# A helical minibinder for 8-oxo-dGTP diphosphatase

We begin with a 92-residue minibinder that lays two helices against 8-oxo-dGTP diphosphatase from Bifidobacteriaceae. All the structures and binding effects we discuss are computed predictions, not experimental findings.

The target sequence: MTNNLIAVVGAAIIQNGRILCAQRGSGKQLDGLWEFPGGKIEAGETPEVALEREIREELLCHIEVDRKICTSQYRYSFGTVELTTFVCHLLDDKPHLTEHKKFAWVEPNRLSDLEWAPVDQEAVRLLSENLQGADVLDEEGK

The starting design: GVVRARKRTERQMRAVKRVYRALNRQIDAREAIIARNGHRHPAHNQHLRRIIARLEAQAEPYRQRFRALRKRLKALRRLEYQLRQRQRQRNQ

Folding the sequences together gives this model.
């Protein structure tokens, strides 16, 4: 019985006041649930380097990693996932599918319309609250 | 060895990625025209959608090949790390 923590990173890519959301593909754990795209931190990587690599490989685009939104944990049957989610911005190229079923650019007040993977839900709540509150603005030029 | 196999896989991925991105750029350009047209040019939009469908069909084998190569690359990275760790243990 392995006590393992799976460290992953996820990108909340913001453009024009909308956030890129990705739907998990068939044959994957949590099939059909929505997530912020990303993946495991590999040995020798910082979280930011891991995220840049994952987005380049999964979405075929380049991002700037901005600030951390949160770190969340959720215990799945296969292990505890620790997800660190970052605000990110596109540097070039439009995101394109490789592994995900589809993706969508979603306004913050519509994020709850999607069915999210459990570990992503805290980031979703924070993004919804921060962009809906009178005192909190998205500083990345929406 | 593992390093040479990893580098070969990376080269193959770059080649496939190049073609897949080129096809996607052609799709993107036509989708942008459809968006600008809105409802004003239905025959033109229908023509563009037929072209997009052909381009999507052309792109799909490259997407699947890219996915397969990425899976191989992940496995090779993991093996390379494991071999490096065994070397460090022997050198201690």
């Amino acid at each position: 019985m392995t006590n393992n923590l799976i460290a992953v990173v996820g990108a909340a890519i913001i453009q024009n006041g909308r956030i890129l959301c990705a739907q998990r593909g068939s044959g994957k754990q949590l099939d059909g649930l929505w997530e912020f795209p990303g993946g495991k931190i590999e040995a020798g990587e910082t979280p930011e380097v891991a995220l840049e690599r994952e987005i380049r490989e999964e979405l075929l685009c380049h991002i700037e990693v901005d600030r951390k939104i949160c770190t969340s944990q959720y215990r799945y049957s296969f292990g505890t996932v620790e997800l660190t989610t970052f605000v990110c911005h596109l540097l070039d190229d439009k995101p394109h599918l490789t592994e995900h079923k589809k993706f969508a650019w979603v306004e913050p007040n519509r994020l709850s319309d999607l069915e999210w993977a459990p570990v992503d839900q805290e980031a979703v709540r924070l993004l919804s609250e921060n962009l809906q509150g009178a005192d909190v603005l998205d500083e990345e030029g929406k | 060895g593992v390093v040479r196999a990893r580098k070969r896989t990376e080269r193959q991925m770059r080649a496939v990625k190049r073609v897949y991105r080129a096809l996607n750029r052609q799709i993107d350009a036509r989708e942008a025209i459809i968006a600008r047209n809105g409802h004003r040019h239905p025959a033109h939009n229908q023509h563009l959608r037929r072209i997009i469908a052909r381009l999507e069909a052309q792109a799909e084998p490259y997407r699947q090949r890219f996915r397969a190569l990425r899976k191989r690359l992940k496995a090779l990275r993991r093996l390379e790390y494991q071999l490096r760790q065994r070397q460090r243990q022997r050198n201690q």

On the binder's first helix, K17 and Y20 rest against target L60, while R21, N24, D28 and E31 follow the target loop from D93 to H96. On the second helix, F66 sits among target E57, L60 and T98, with R63 and R67 also meeting T98. Further along, binder R70 and R77 face the glutamates of a target helix, and Y81 reaches target A43.

Each trial makes replacements in the parent sequence, meaning the best binder so far, and is judged against it.

Trial 1. R77K ranks far worse. In the parent sequence, this arginine forms a salt bridge with target E57, close to the positive R53. With lysine, the binder cannot be placed reliably. Both side chains are positive, so charge alone seems not to be enough here.

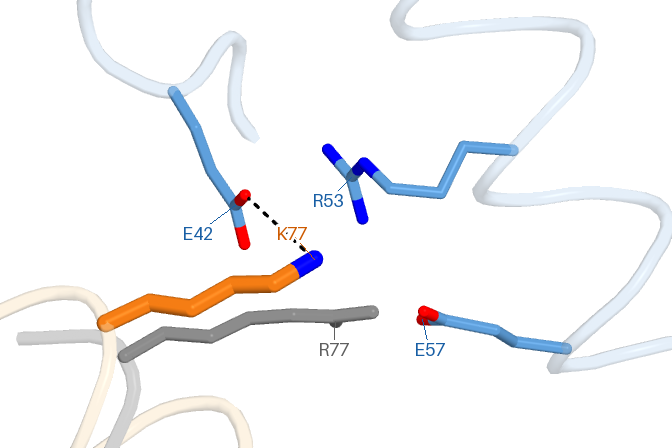
R77K beside target E42, R53 and E57, with the old side chain in gray, the new one in orange and the target's residues in blue. Throughout, dashed lines are the polar contacts of just the one model drawn; the description keeps to bonds found in a majority of the models.

Trial 2. N24L and D28Q together are predicted to impair binding severely. Binder N24 normally lies against target H96, while D28 hydrogen-bonds to that histidine and pairs with target K94. Glutamine gives up the charge for that pairing, but without a trustworthy pose we cannot say which replacement matters more.

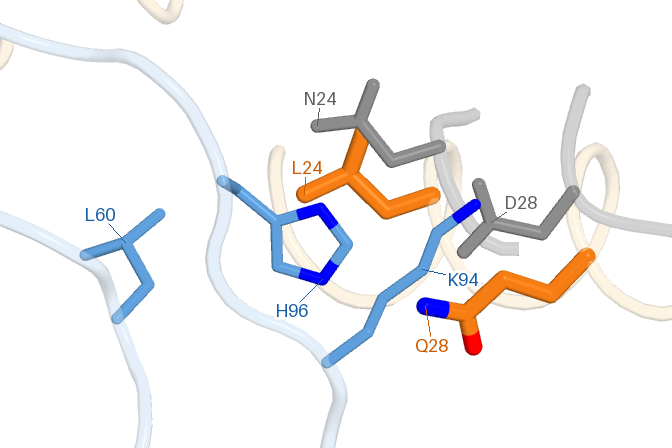
N24L and D28Q, with target L60, K94 and H96.

Trial 3. With K17D, the design ranks worse. Lysine leans on target L60, whereas aspartate hardly reaches it. A short, charged side chain is probably a poorer neighbour for leucine than lysine's long hydrocarbon stem. New contacts from binder R21 to target L60 and from binder R70 to target E58 do not make up the difference.

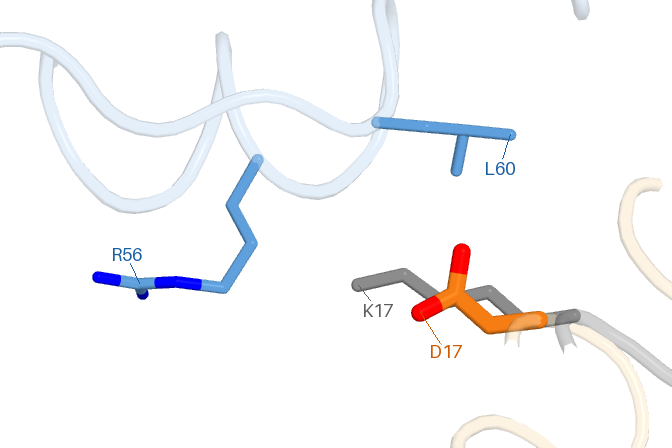
K17D near target R56 and L60.

Trial 4. Next come R67P and R70A, which rank far worse. They remove the arginines that pair with target E99 and with E54 and E57, respectively, and no dependable pose emerges. Proline may also disrupt the second helix, so lost charge and altered shape are both plausible causes.

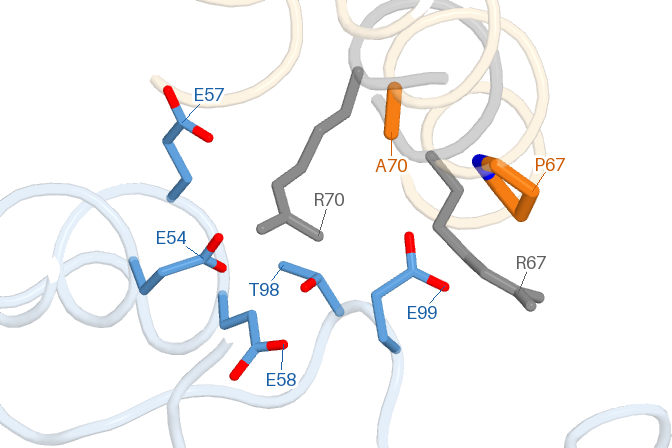
R67P and R70A laid onto the parent's pose, with target E54, E57, E58, T98 and E99.

Trial 5. F66Y is predicted to improve binding greatly. The ring keeps its place among target E57, L60 and T98, and the added hydroxyl makes a hydrogen bond to the backbone of E57. The likely benefit is a polar anchor gained without sacrificing any packing, even though binder R67 now lies near the positive target K28. We carry F66Y forward in the parent sequence.

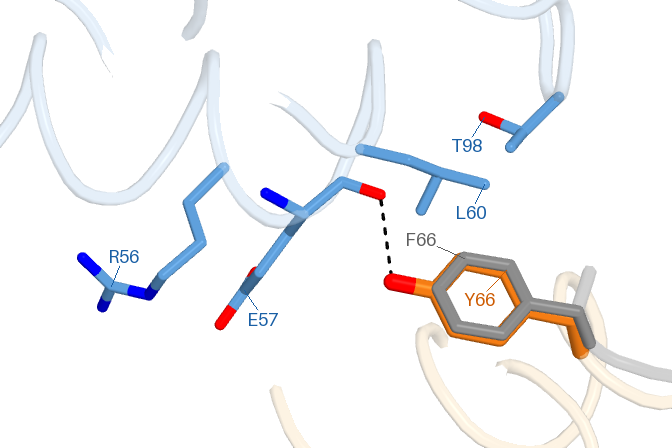
F66Y among target R56, E57, L60 and T98.

Trial 6. Combining Y66Q with R67E ranks far worse. The binder adopts a different pose, in which neither position keeps a lasting contact. Glutamine lacks the ring that meets target L60 and T98, and glutamate would face the like charge of target E99 in the old arrangement. Either could contribute to the shift.

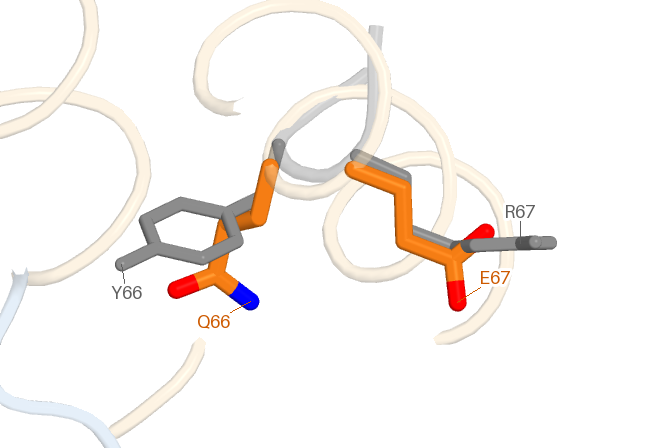
Y66Q and R67E, with the old binder laid onto the new pose and no target residue near enough to draw.

Trial 7. For R21H with R70Y, the prediction is much weaker binding. In the parent sequence, R21 pairs with target D93, and R70 with target E54 and E57. Tyrosine and a mostly neutral histidine are poor substitutes in salt bridges, though the variant's placement is too uncertain to show what either does.

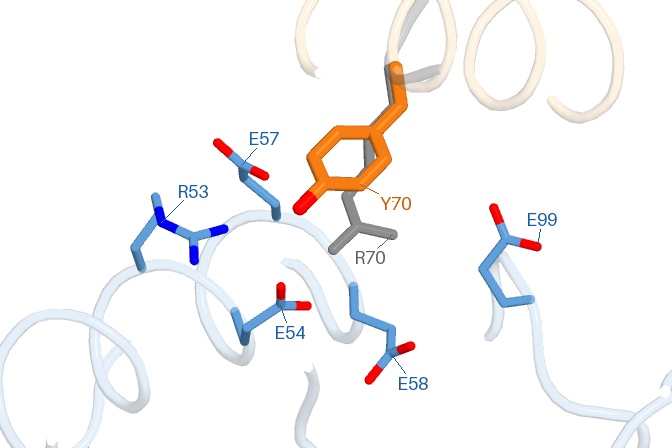
R70Y laid onto the parent's pose, with target R53, E54, E57, E58 and E99.

Trial 8. R63I plus L73K ranks far worse. Isoleucine still touches target T98 but cannot make arginine's hydrogen bond to its backbone. The new lysine pairs with target E57, which leucine only grazes, while binder R77 loses its bridge to E57 and Y66 loses contact with target L60. Other contacts appear too, yet the gains seem to come at the expense of more useful interactions.

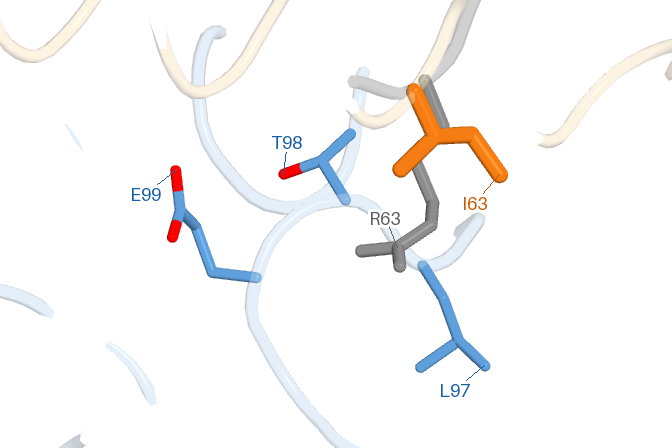
R63I beside target L97, T98 and E99.

Trial 9. R21V and D28F leave the ranking about level. Valine trades the salt bridge with target D93 for contact with H96. Phenylalanine lies against target K94 and H96 without aspartate's polar bonds, and binder N24 gains a hydrogen bond to H96. This loop appears to accept nonpolar contact in place of charge pairing, but we keep the parent sequence.

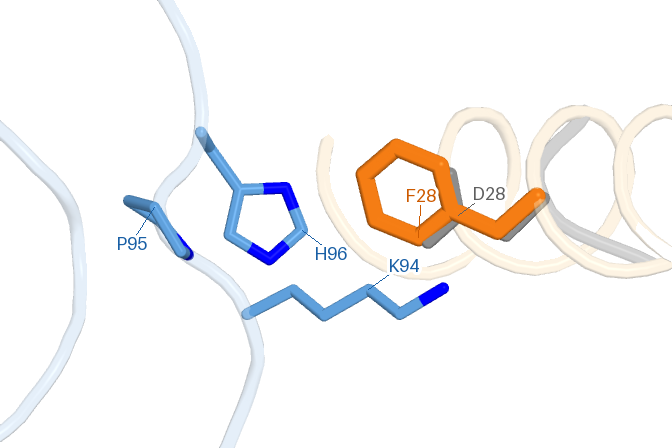
D28F with target K94, P95 and H96.

Trial 10. R21I with R78A ranks better. Isoleucine gives up the bridge to target D93 and settles against L60 and H96, a plausible fit for a branched hydrophobic side chain. Binder N24 gains a hydrogen bond to H96, while D28 loses its own, along with its packing against target K94. Position 78 has no persistent target contact before or after, so the contacts point toward I21, although the effects are not separated. Both replacements join the parent sequence.

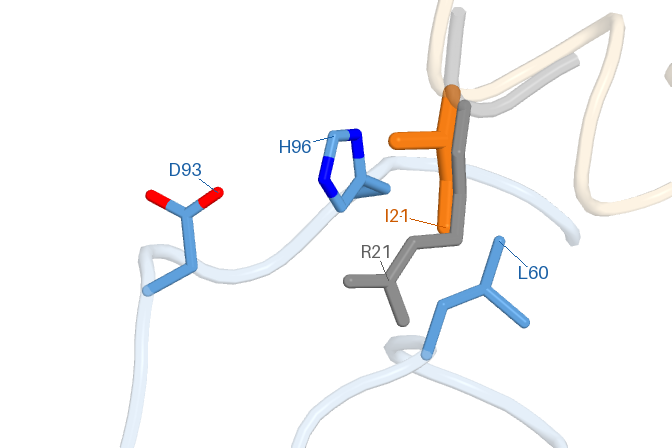
R21I with target L60, D93 and H96.

Trial 11. K74R makes little difference to predicted binding. Lysine brushes target E42 and E54, and arginine just as lightly brushes K40 and E42. Neither engages firmly, which may explain the tie, and K74 stays.

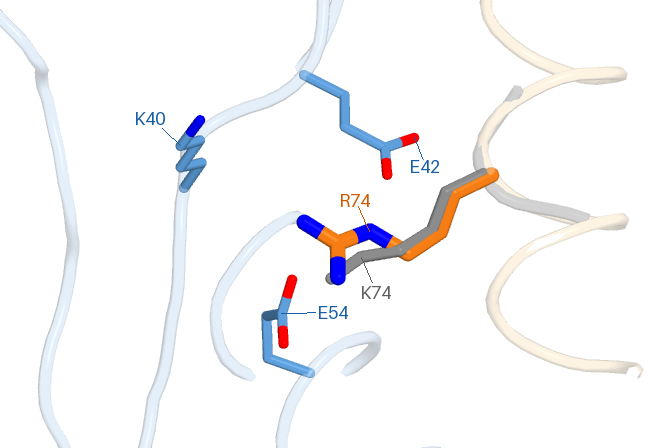
K74R near target K40, E42 and E54.

Trial 12. R77Q is predicted to impair binding. Arginine here bridges to target E42 and E57, while glutamine holds no steady contact, and new salt bridges from binder R70 and K74 do not compensate. Since lysine also fares badly, in an earlier parent sequence, arginine's reach and broad charged tip may be what this site favors.

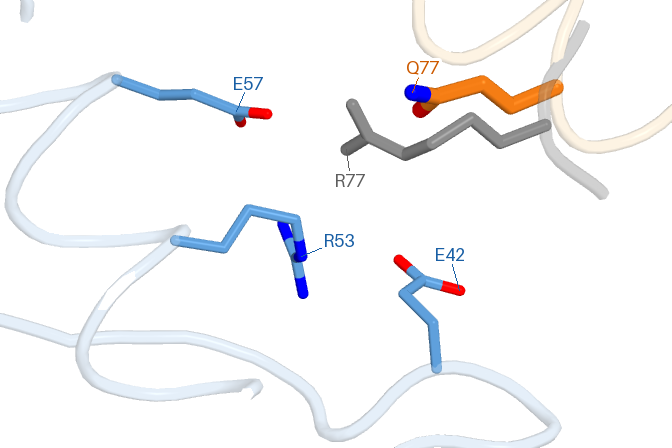
R77Q beside target E42, R53 and E57.

Trial 13. I33A ranks about the same. Neither side chain makes a sustained target contact from this spot on the first helix, consistent with a position outside the interface. The replacement is not retained.

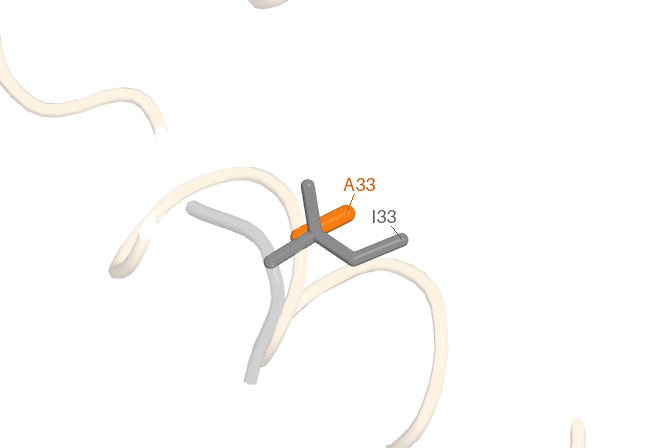
I33A, with no target residue close enough to draw.

Trial 14. A large loss in predicted binding follows R70D and Y81N. The first puts a negative charge where arginine meets target E54, E57 and E58, and the second removes the ring resting on target A43. Repulsion is a reasonable suspect, but there is no reliable pose, and we cannot divide the blame.

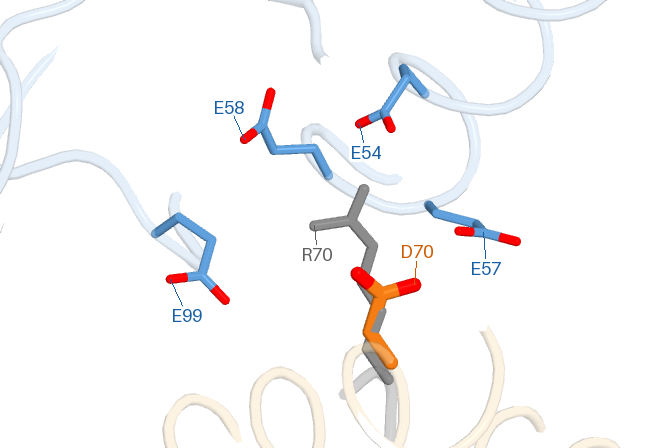
R70D laid onto the parent's pose, with target E54, E57, E58 and E99.

Trial 15. With L73V, the ranking is essentially unchanged. Leucine only skims target E57, so probably little is lost when the shorter valine falls out of contact. The parent sequence stands.

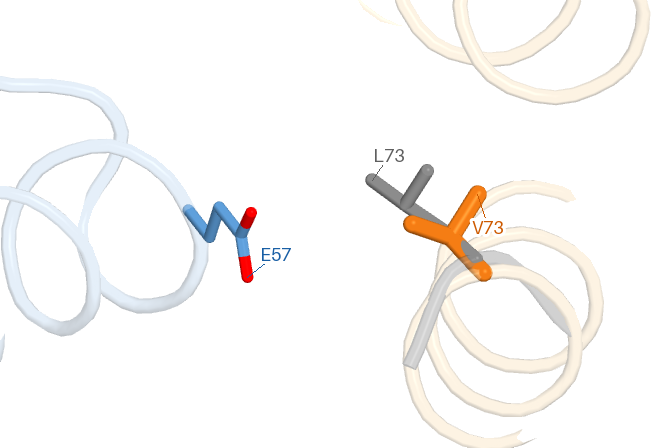
L73V near target E57.

Trial 16. K17T together with K74Y ranks worse. Threonine maintains the contact with target L60, and tyrosine replaces lysine's glancing contacts with hydrogen bonds to target R53, E54 and E57. Binder D28 also regains its packing against target K94. These contacts do not explain the decline.

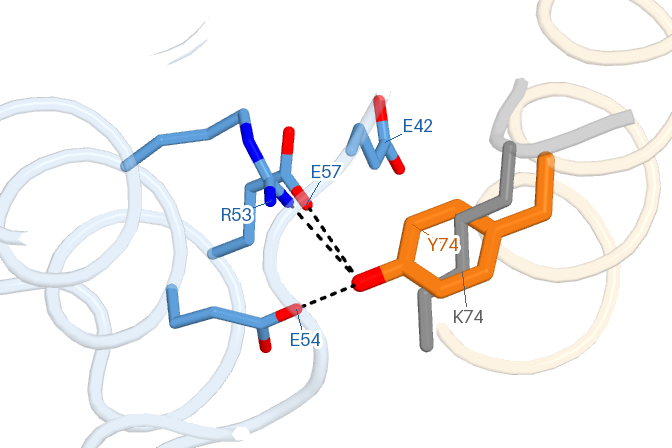
K74Y with target E42, R53, E54 and E57.

The best design overall is therefore the one from trial 10. It carries R21I, F66Y and R78A, ranks far better than the start, and has a confidently predicted interface.

Its sequence: GVVRARKRTERQMRAVKRVYIALNRQIDAREAIIARNGHRHPAHNQHLRRIIARLEAQAEPYRQRYRALRKRLKALRALEYQLRQRQRQRNQ

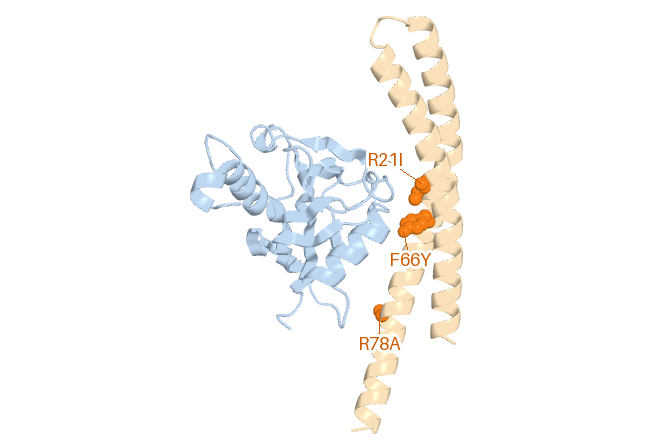
The whole final complex, with the target in pale blue, the binder in pale orange and the side chains that differ from the start as orange spheres.

So what does this target want from a binder? The predictions favor nonpolar contact around target L60, supported by hydrogen bonds to the target's backbone. The clearest case is tyrosine at binder position 66, which supplies both. Binder K17, Y20 and I21 also gather around L60, with the evidence for isoleucine coming from a paired replacement. Along the neighbouring loop, binder Y20 and R63 bond to the backbone of target L97 and T98, and N24 bonds to target H96.

Around that centre, the predictions favor arginines facing acidic residues: binder R67 at target E99, R70 at E54 and E57, and R77 at E42 and E57. Of these, only R77 is tested alone. Binder positions 33, 73 and 74 tolerate the modest replacements tried singly, without benefit. The predictions argue against aspartate at 17, lysine or glutamine at 77, and combinations that strip away the ring at 66 or the arginines at 63, 67 or 70, even when new polar contacts appear in exchange.